# A nanobody against a phage tail assembly chaperone

A phenylalanine sits in a loop of the target, beside a helical surface that mixes hydrophobic side chains with threonines and asparagines. The target is the phage tail assembly chaperone TAC from Paenibacillus, and the binder is a nanobody. Nothing here rests on binding measurements: every structure and every outcome is computed.

Target: MEIKLKVEGKDTTFTQGFISGLMFRRTLEIQKKFDGKIDETTLDAMVDYVVDLFDKQFNRDTFYRGVDARVLLPTITNCINEVVNGASDAVGTDPDAPNV

Starting binder: EVQLVESGGGLVQPGGSLRLSCAASGFPVRFQNMAWFRQAPGKEREGVSGIDTLFGITYYADSVKGRFTISSDNAKNTVYLQMNSLRPEDTAVYYCARQSKGNSYTLDPGEYDYWGKGTLVTVSS

The predicted pose of the binder on its target:
């Protein structure tokens, strides 16, 4: 998975090819607990999830400063979907797909 | 297997209303970007409305703003399109779609990886 952030005025692409079991478990907790209402605390927790998902290649401040506000929320949603759908796809969809 | 099944299409008079449903299976619609598209005869498929079910964010093509409302029921794994004040130019086959690996709210059909078979809406006197 990839994320693009503006870092010091330049577009920078961060990649993550490894999703730990800890991050998968945290993703399931978000699916169970988040009721669709966003506030500062909830948003910060979701951004910290994205930071950890990318192995802390950037921190919370770098994320908030570097993401276009119009794509802030869909960026988080996409990360969650890639974790959930990627794990489901790997379990039962293609015997020739690489395992991670 | 991922499936999207649209229903609720039909014949309606101008100014009337319809509610379309998109029943999803093979994945949860919760925390998913979903959209409705439409295709009139002889035209390209065009975006109508989208929803981010995680944050409850909705977005619309200019031509349907104020008339159409997209929503979801995560317990039923279903996305809806409420269409009010229907016009003859709304006549089309309506498709439900799931966004692929994208990080933007877009109605570009190239950003969607699964499609339903569509439901026909005809707005005519």
């Amino acid at each position: 998975m990839e994320i693009k952030l503006k870092v010091e005025g330049k577009d920078t692409t961060f990649t993550q090819g490894f999703i730990s079991g800890l991050m998968f478990r945290r993703t399931l907790e978000i699916q169970k607990k988040f009721d669709g209402k966003i506030d500062e605390t909830t948003l910060d927790a979701m951004v910290d999830y994205v930071v950890d998902l990318f192995d802390k290649q950037f921190n919370r401040d770098t994320f908030y400063r570097g993401v276009d506000a119009r794509v802030l929320l869909p960026t988080i949603t996409n990360c969650i979907n890639e974790v959930v759908n990627g794990a489901s796809d790997a379990v039962g969809t293609d015997p020739d797909a690489p395992n991670v | 297997e991922v499936q999207l099944v649209e229903s609720g299409g039909g014949l309606v008079q101008p100014g009337g209303s319809l509610r379309l449903s998109c029943a999803a299976s093979g994945f949860p619609v919760r925390f998913q970007n979903m959209a409705w598209f439409r295709q009139a005869p002889g035209k390209e498929r065009e975006g109508v409305s989208g929803i981010d079910t995680l944050f409850g964010i909705t977005y619309y093509a200019d031509s349907v703003k104020g008339r159409f409302t997209i929503s979801s029921d995560n317990a039923k794994n279903t996305v809806y399109l409420q269409m009010n004040s229907l016009r003859p130019e709304d006549t089309a086959v309506y498709y439900c779609a799931r966004q692929s690996k994208g990080n933007s709210y877009t109605l570009d059909p190239g950003e969607y990886d699964y499609w339903g078979k569509g439901t026909l809406v005809t707005v005519s006197s």

Numbering runs sequentially along each chain, without an antibody scheme. The binder starts with three loops engaged. In CDR1, Phe31 lies against target Ile30, Gln31 and Ile80, and Gln32 hydrogen-bonds to target Asn85. In CDR2, Asp52 hydrogen-bonds to target Thr77, while Leu54, Phe55 and Ile57 cover a hydrophobic patch around target Phe34 and Leu73. In CDR3, Gly102 and Tyr105 meet target Asn78 and Pro74, respectively.

## The helical face

Step 1. Claim: the F27I, L54G, N103T, S104T variant is a better binder than the starting design. Agree or disagree?

Result: Disagree; it is predicted to bind worse, and it has no reliable placement. Binder Leu54 previously rested on target Phe34 and Thr77, whereas the other edited residues only grazed the target. Glycine removes that hydrophobic cover, a plausible cause, though the edits cannot be separated.

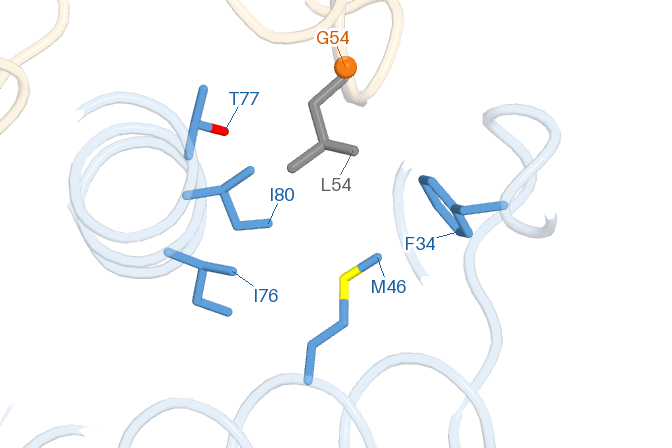
L54G, overlaid on the earlier pose near target Phe34 and Thr77, with the old side chain gray, the new one orange and target residues blue. These views use one predicted model apiece and draw its polar contacts as dashes; the description keeps to bonds found in a majority of the models.

Step 2. Is predicted binding preserved, improved or reduced following F31M and N103S?

Result: Improved, and both edits carry forward. Binder Met31 keeps target Gln31 and Ile80 and reaches Val84, giving up Ile30 and a backbone hydrogen bond to Asn81. Binder Ser103 settles against target Thr75, which asparagine only brushed. Flexible methionine and compact serine may fit these helices more closely, but neither can take sole credit.

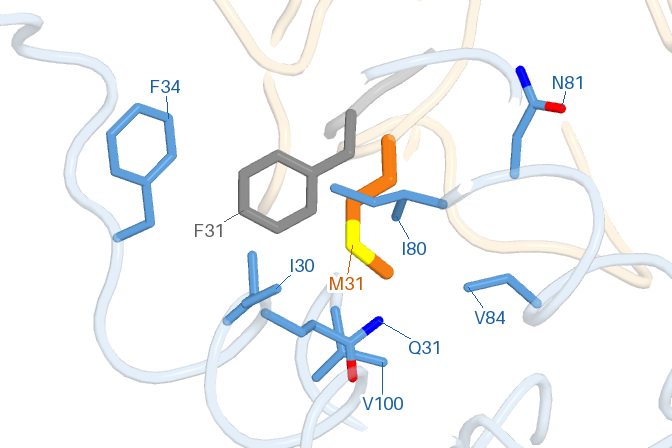
F31M among target Ile30, Gln31, Ile80, Asn81 and Val84.

Step 3. Could you tell me whether the P28A, S103G variant should bind more tightly or more loosely than the best design so far?

Result: More loosely, by prediction. Binder Pro28 leaned on target Val84, while alanine merely skims target Gln31. Glycine at binder position 103 gives up the close fit with target Thr75. Trimming both side chains probably costs useful packing.

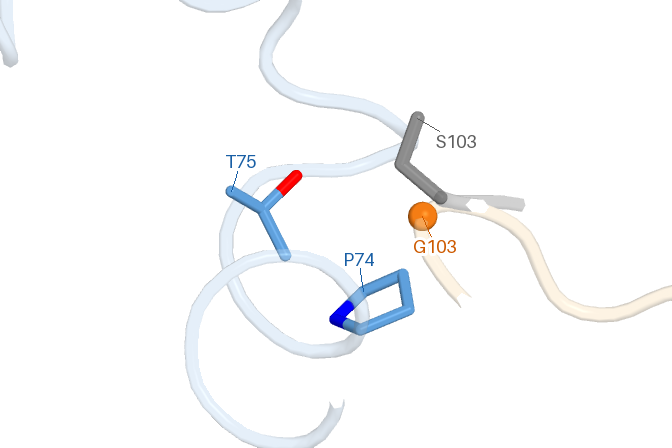
S103G beside target Pro74 and Thr75.

## The CDR2 patch and the CDR1 rim

Step 4. Would I57F and R98F make the binder better?

Result: Probably not; it looks far worse in the model, which cannot place it dependably. Binder Ile57 had rested on target Leu73, and binder Arg98, at the base of CDR3, on target Asn85. A rigid ring might crowd the first site or make a poor partner for the polar second one.

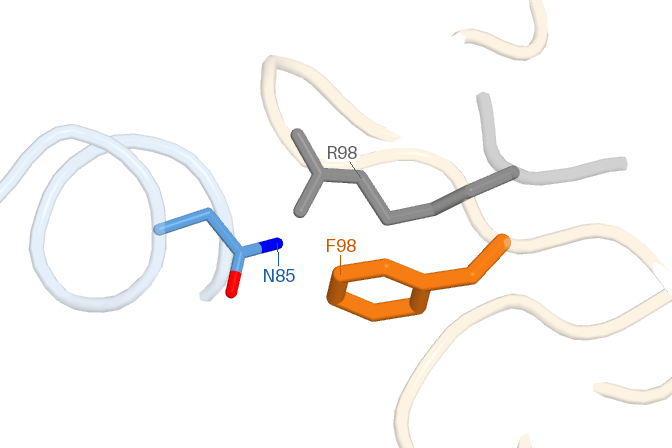
R98F near target Asn85.

Step 5. Claim: the F55N, I57V variant outdoes the best design so far. Agree or disagree?

Result: Disagree; predicted binding is far worse, with no trustworthy pose. Binder Phe55 had nestled among target Phe34, Ile38, Leu73 and Ile76. Asparagine offers these oily neighbours a small polar amide, while valine shortens the binder's reach toward target Leu73. Both edits plausibly weaken the same patch.

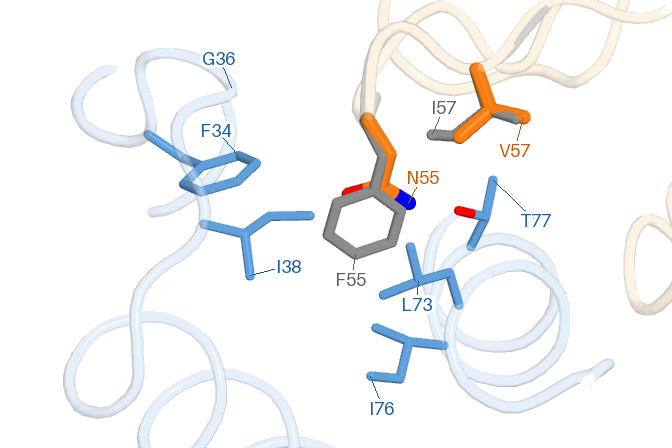
F55N and I57V, overlaid on the earlier pose by target Phe34, Ile38, Leu73 and Ile76.

Step 6. Is modelled binding preserved, improved or reduced following P28W, R30S, N33M and K101Q?

Result: Improved, and all four edits are kept. Binder Trp28 extends proline's contact with target Val84 to Leu28, Gln31 and Pro98. Binder Ser30 hydrogen-bonds to target Gln31, replacing arginine's bonds to the backbone of target Gln31 and Phe34. Binder Met33 and Gln101 turn glancing positions into contacts with target Pro74 and Glu82, respectively. Broader packing may explain the gain, but the pose also shifts, so the credit belongs to the set.

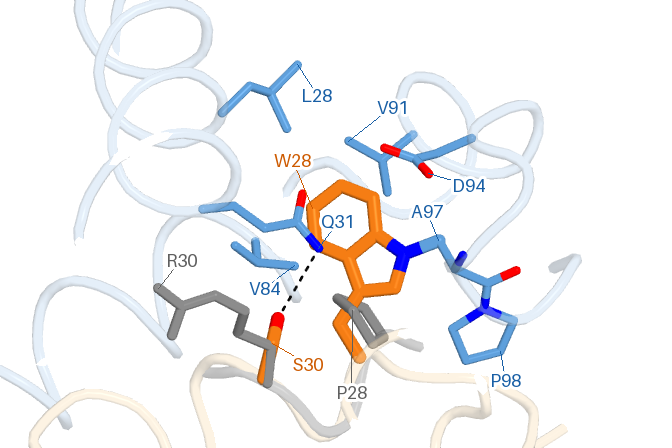
P28W and R30S near target Leu28, Gln31, Val84 and Pro98.

Step 7. Could you say whether F27Y, F55N, S104D and Y105F should tighten or loosen binding?

Result: Loosen it greatly, in the prediction, leaving the pose uncertain. Binder Phe27 and Ser104 were peripheral, and position 105 retains the kind of ring that lay on target Pro74. Asparagine in the hydrophobic pocket of binder Phe55 is the likeliest culprit, since step 5 shares it.

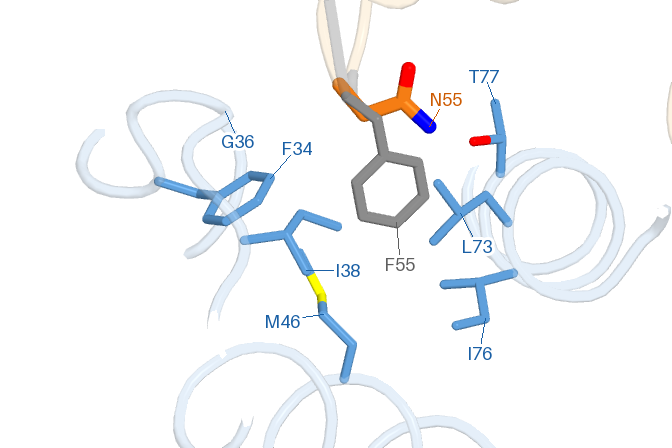
F55N, overlaid on the earlier pose amid target Phe34, Ile38, Met46, Leu73 and Ile76.

Step 8. Would G26F and F55L make the binder better?

Result: Probably not; the computed outcome is far worse. Binder Leu55 still meets target Phe34, Ile38, Met46 and Leu73 but misses Ile76, and binder Phe26 only skims target Ser88. The pose shifts, and binder Met31 loses a backbone bond to target Asn81 that it had regained in step 6. Leucine may underfill the pocket, though replacing glycine could also strain CDR1.

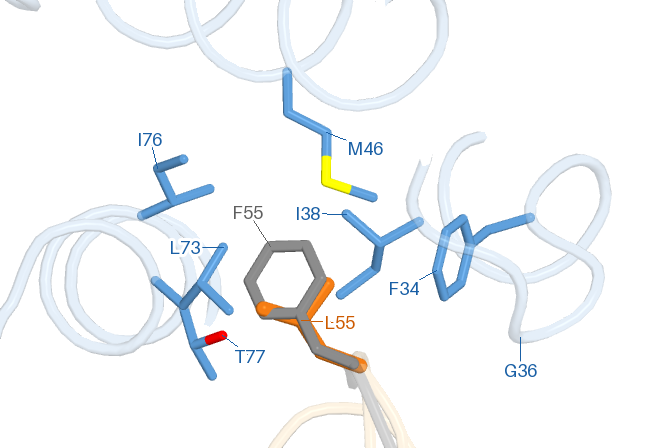
F55L among target Phe34, Ile38, Met46, Leu73 and Ile76.

Step 9. Claim: the S103Y, S104G variant is the better binder. Agree or disagree?

Result: Disagree; it is expected to bind worse. Binder Tyr103 leaves target Thr75 and just brushes Val71, while position 104 stays marginal. Binder Gln101 also loses target Glu82, suggesting that the bulky ring or the flexible glycine unsettles CDR3.

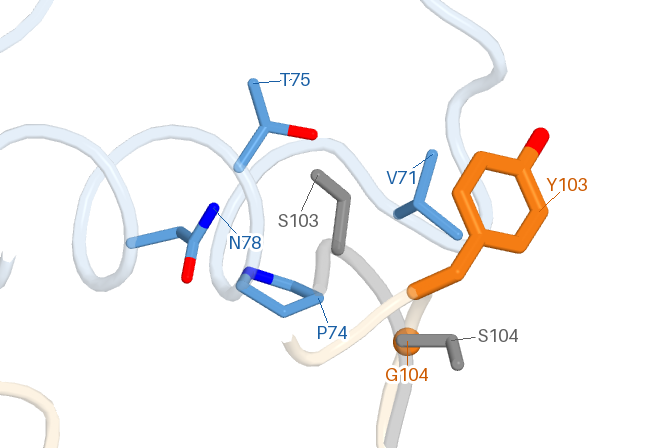
S103Y and S104G near target Val71, Pro74 and Thr75.

Step 10. Is predicted binding preserved, improved or reduced following F27M and F55Y?

Result: Greatly reduced, and no convincing pose emerges. Binder Phe27 had little contact to lose, although it may support CDR1. Tyrosine at binder position 55 adds a hydroxyl to the ring in the hydrophobic pocket, where it may lack room or a hydrogen-bond partner.

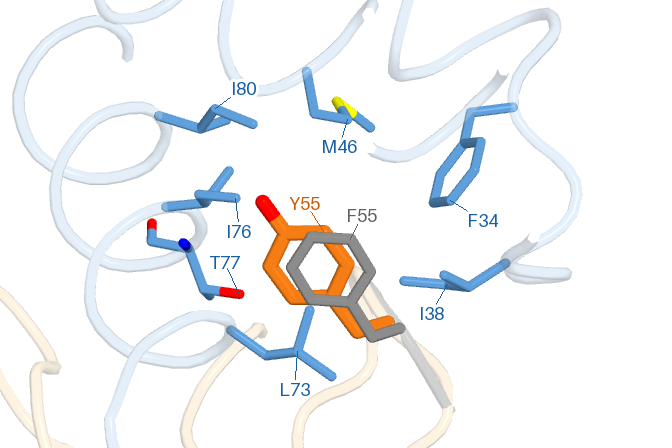
F55Y, overlaid on the earlier pose among target Phe34, Ile38, Met46, Leu73 and Ile76.

## CDR3 and the edges of the site

Step 11. Could you tell me whether the Q99R, S104N variant should bind more tightly or more loosely than the best design so far?

Result: More tightly, according to the model, and both edits carry forward. Binder position 99 has no steady target contact before or after, and position 104 still only grazes target Val71 and Pro74. The contacts do not explain this gain.

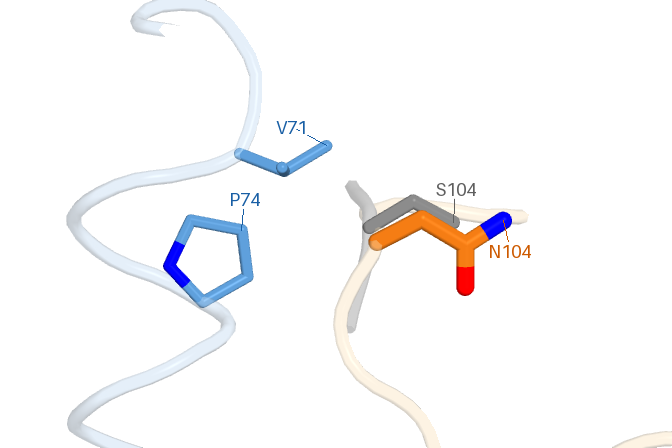
S104N near target Val71 and Pro74.

Step 12. Would G26Y and Y105K make the binder better?

Result: Probably not; it is predicted to be far worse. Binder Tyr26 hardly reaches the target, and Lys105 gives up the contact with target Pro74. Binder Met31, Met33 and Leu54 lose packing too. An aromatic face suits proline's ring, so its removal may matter, though step 8 also fared badly with a ring at binder position 26.

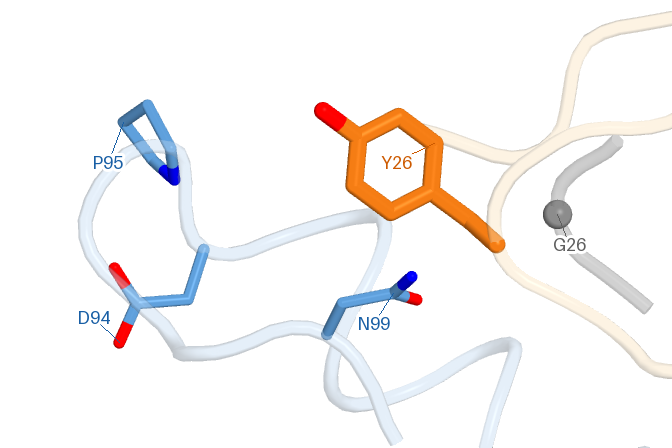
G26Y near target Asp94, Pro95 and Asn99.

Step 13. Claim: the F27Y, G102A variant improves on the best design so far. Agree or disagree?

Result: Disagree; modelled binding is far worse and the placement is unreliable. Binder Phe27 only brushed target Asn85, but the Gly102 backbone hydrogen-bonded to target Asn78. Even a methyl group might obstruct that approach or alter the turn. F27Y, also present in step 7, remains a suspect.

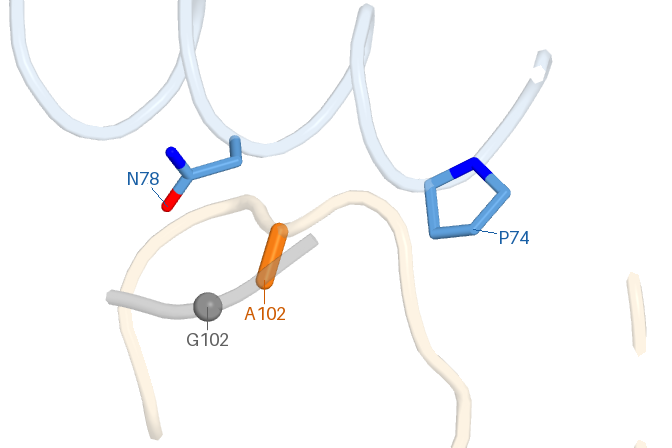
G102A, overlaid on the earlier pose by target Pro74 and Asn78.

Step 14. Is computed binding preserved, improved or reduced following W28A and R98N?

Result: Reduced. Binder Trp28 covered target Leu28 and Gln31, whereas alanine scarcely reaches Gln31, and binder position 98 loses its faint touch on target Asn85. A new hydrogen bond from binder Ser103 to target Asn78 appears not to repay the lost packing.

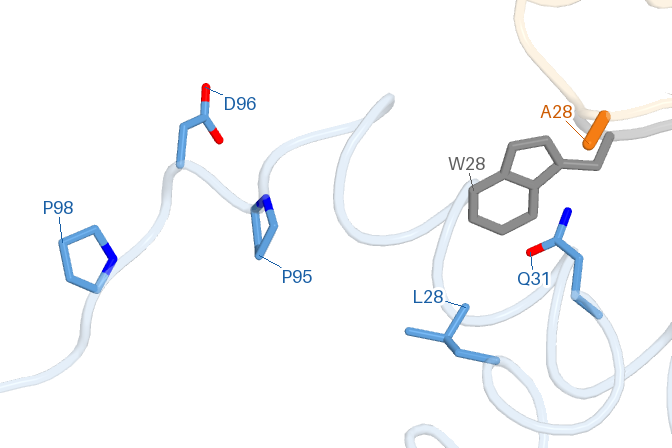
W28A near target Leu28, Gln31 and Pro98.

## Around target Gln31 and Thr77

Step 15. Could you say whether F55Y and S100R should tighten or loosen binding?

Result: Predicted binding is far looser, without a credible pose. Arginine adds bulk and charge where binder Ser100 just skimmed target Asn81. F55Y recurs from step 10 with a different companion, strengthening the inference that the pocket disfavors a hydroxyl.

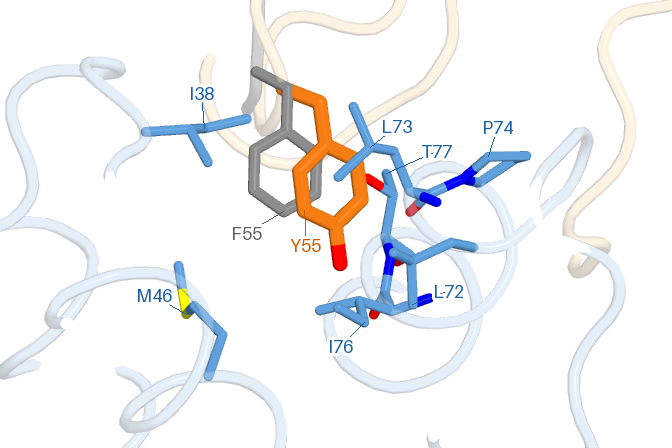
F55Y, overlaid on the earlier pose near target Ile38, Met46, Leu73 and Ile76.

Step 16. Would S30G and D52E make the binder better?

Result: Probably not; it looks far worse in the model, and its position is unresolved. Binder Ser30 by now only grazed target Gln31, but Asp52 both hydrogen-bonded to and rested against target Thr77. Glutamate keeps the charge but is one carbon longer and may overshoot. Glycine could also loosen CDR1.

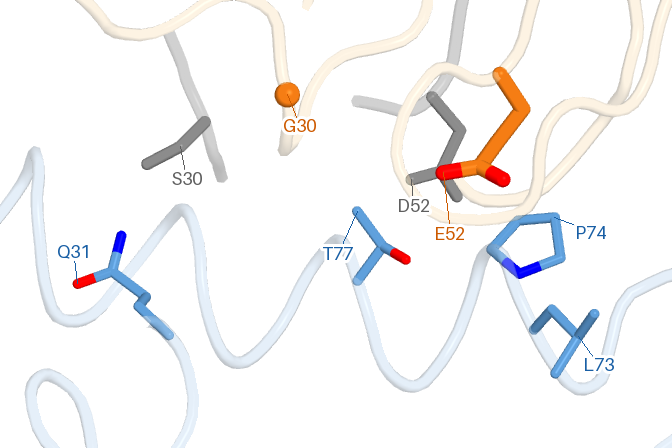
D52E and S30G near target Gln31, Pro74 and Thr77.

Step 17. Claim: the S30L, M31Y, S103L, Y114R variant is the better binder. Agree or disagree?

Result: Disagree; the prediction is far worse. Yet binder Leu30 now presses on target Gln31, Tyr31 adds target Thr27 and Asn81, and Leu103 adds target Val71. Among the edited positions, only binder 114 loses anything, a faint touch on target Asp89. These contacts do not explain the decline, and they show that touching more of the target need not help.

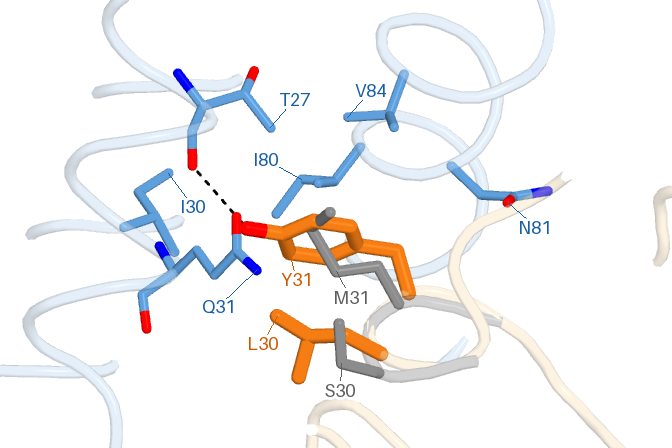
M31Y and S30L near target Thr27, Gln31, Ile80, Asn81 and Val84.

Step 18. Is predicted binding preserved, improved or reduced following W28P and S103Y?

Result: Reduced. Restoring binder Pro28 trades target Leu28 and Gln31 for Val84. This time binder Tyr103 keeps target Thr75, adds Asn78 and hydrogen-bonds to the backbone of target Glu2. Losing tryptophan's broad face may outweigh those additions, although Tyr103 also accompanied a decline in step 9.

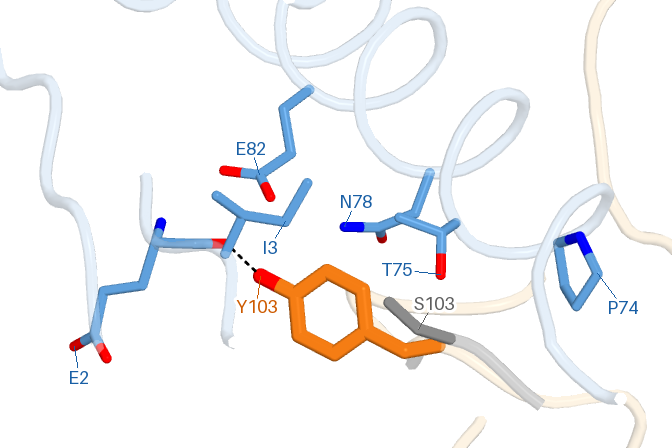
S103Y near target Glu2, Thr75 and Asn78.

## What the target wants

The best design is the one from step 11, carrying P28W, R30S, F31M, N33M, Q99R, K101Q, N103S and S104N. It is predicted to bind far better than the start, with a confidently modelled interface.

Final binder: EVQLVESGGGLVQPGGSLRLSCAASGFWVSMQMMAWFRQAPGKEREGVSGIDTLFGITYYADSVKGRFTISSDNAKNTVYLQMNSLRPEDTAVYYCARRSQGSNYTLDPGEYDYWGKGTLVTVSS

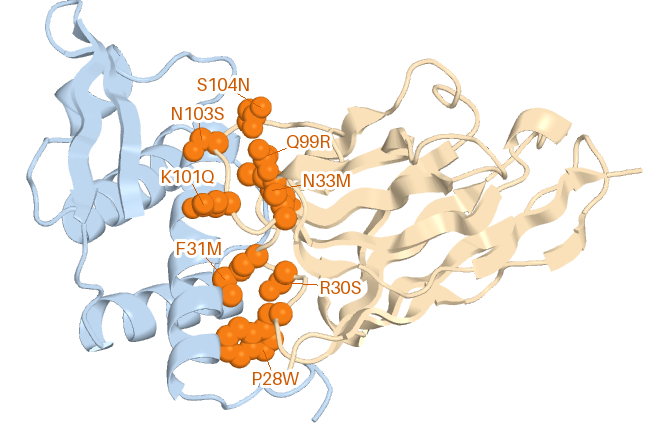
The final complex, with the target pale blue, the binder pale orange and side chains that differ from the start as orange spheres.

Every step combines edits, so preferences at single positions are inferences. In CDR2, the predictions favor binder Phe55 among target Phe34, Ile38, Leu73 and Ile76: every variant with asparagine, leucine or tyrosine there fares far worse. They also favor hydrophobic Leu54 and Ile57 alongside it, and short, acidic Asp52 bonded to target Thr77.

In CDR1, they favor the broad ring of binder Trp28 over target Leu28 and Gln31, flexible Met31 against target Ile80 and Val84, and Met33 against target Pro74 and Thr77. Binder Gln32 keeps its hydrogen bond to target Asn85, though no step tests it.

In CDR3, they favor binder Gln101 beside target Glu82, Gly102 with its backbone bonded to target Asn78, small Ser103 on target Thr75 and aromatic Tyr105 on target Pro74. They weigh against polar groups in the hydrophobic pocket, rings at binder position 26, replacing binder Phe27, and bulk at binder position 103, even when it adds contacts.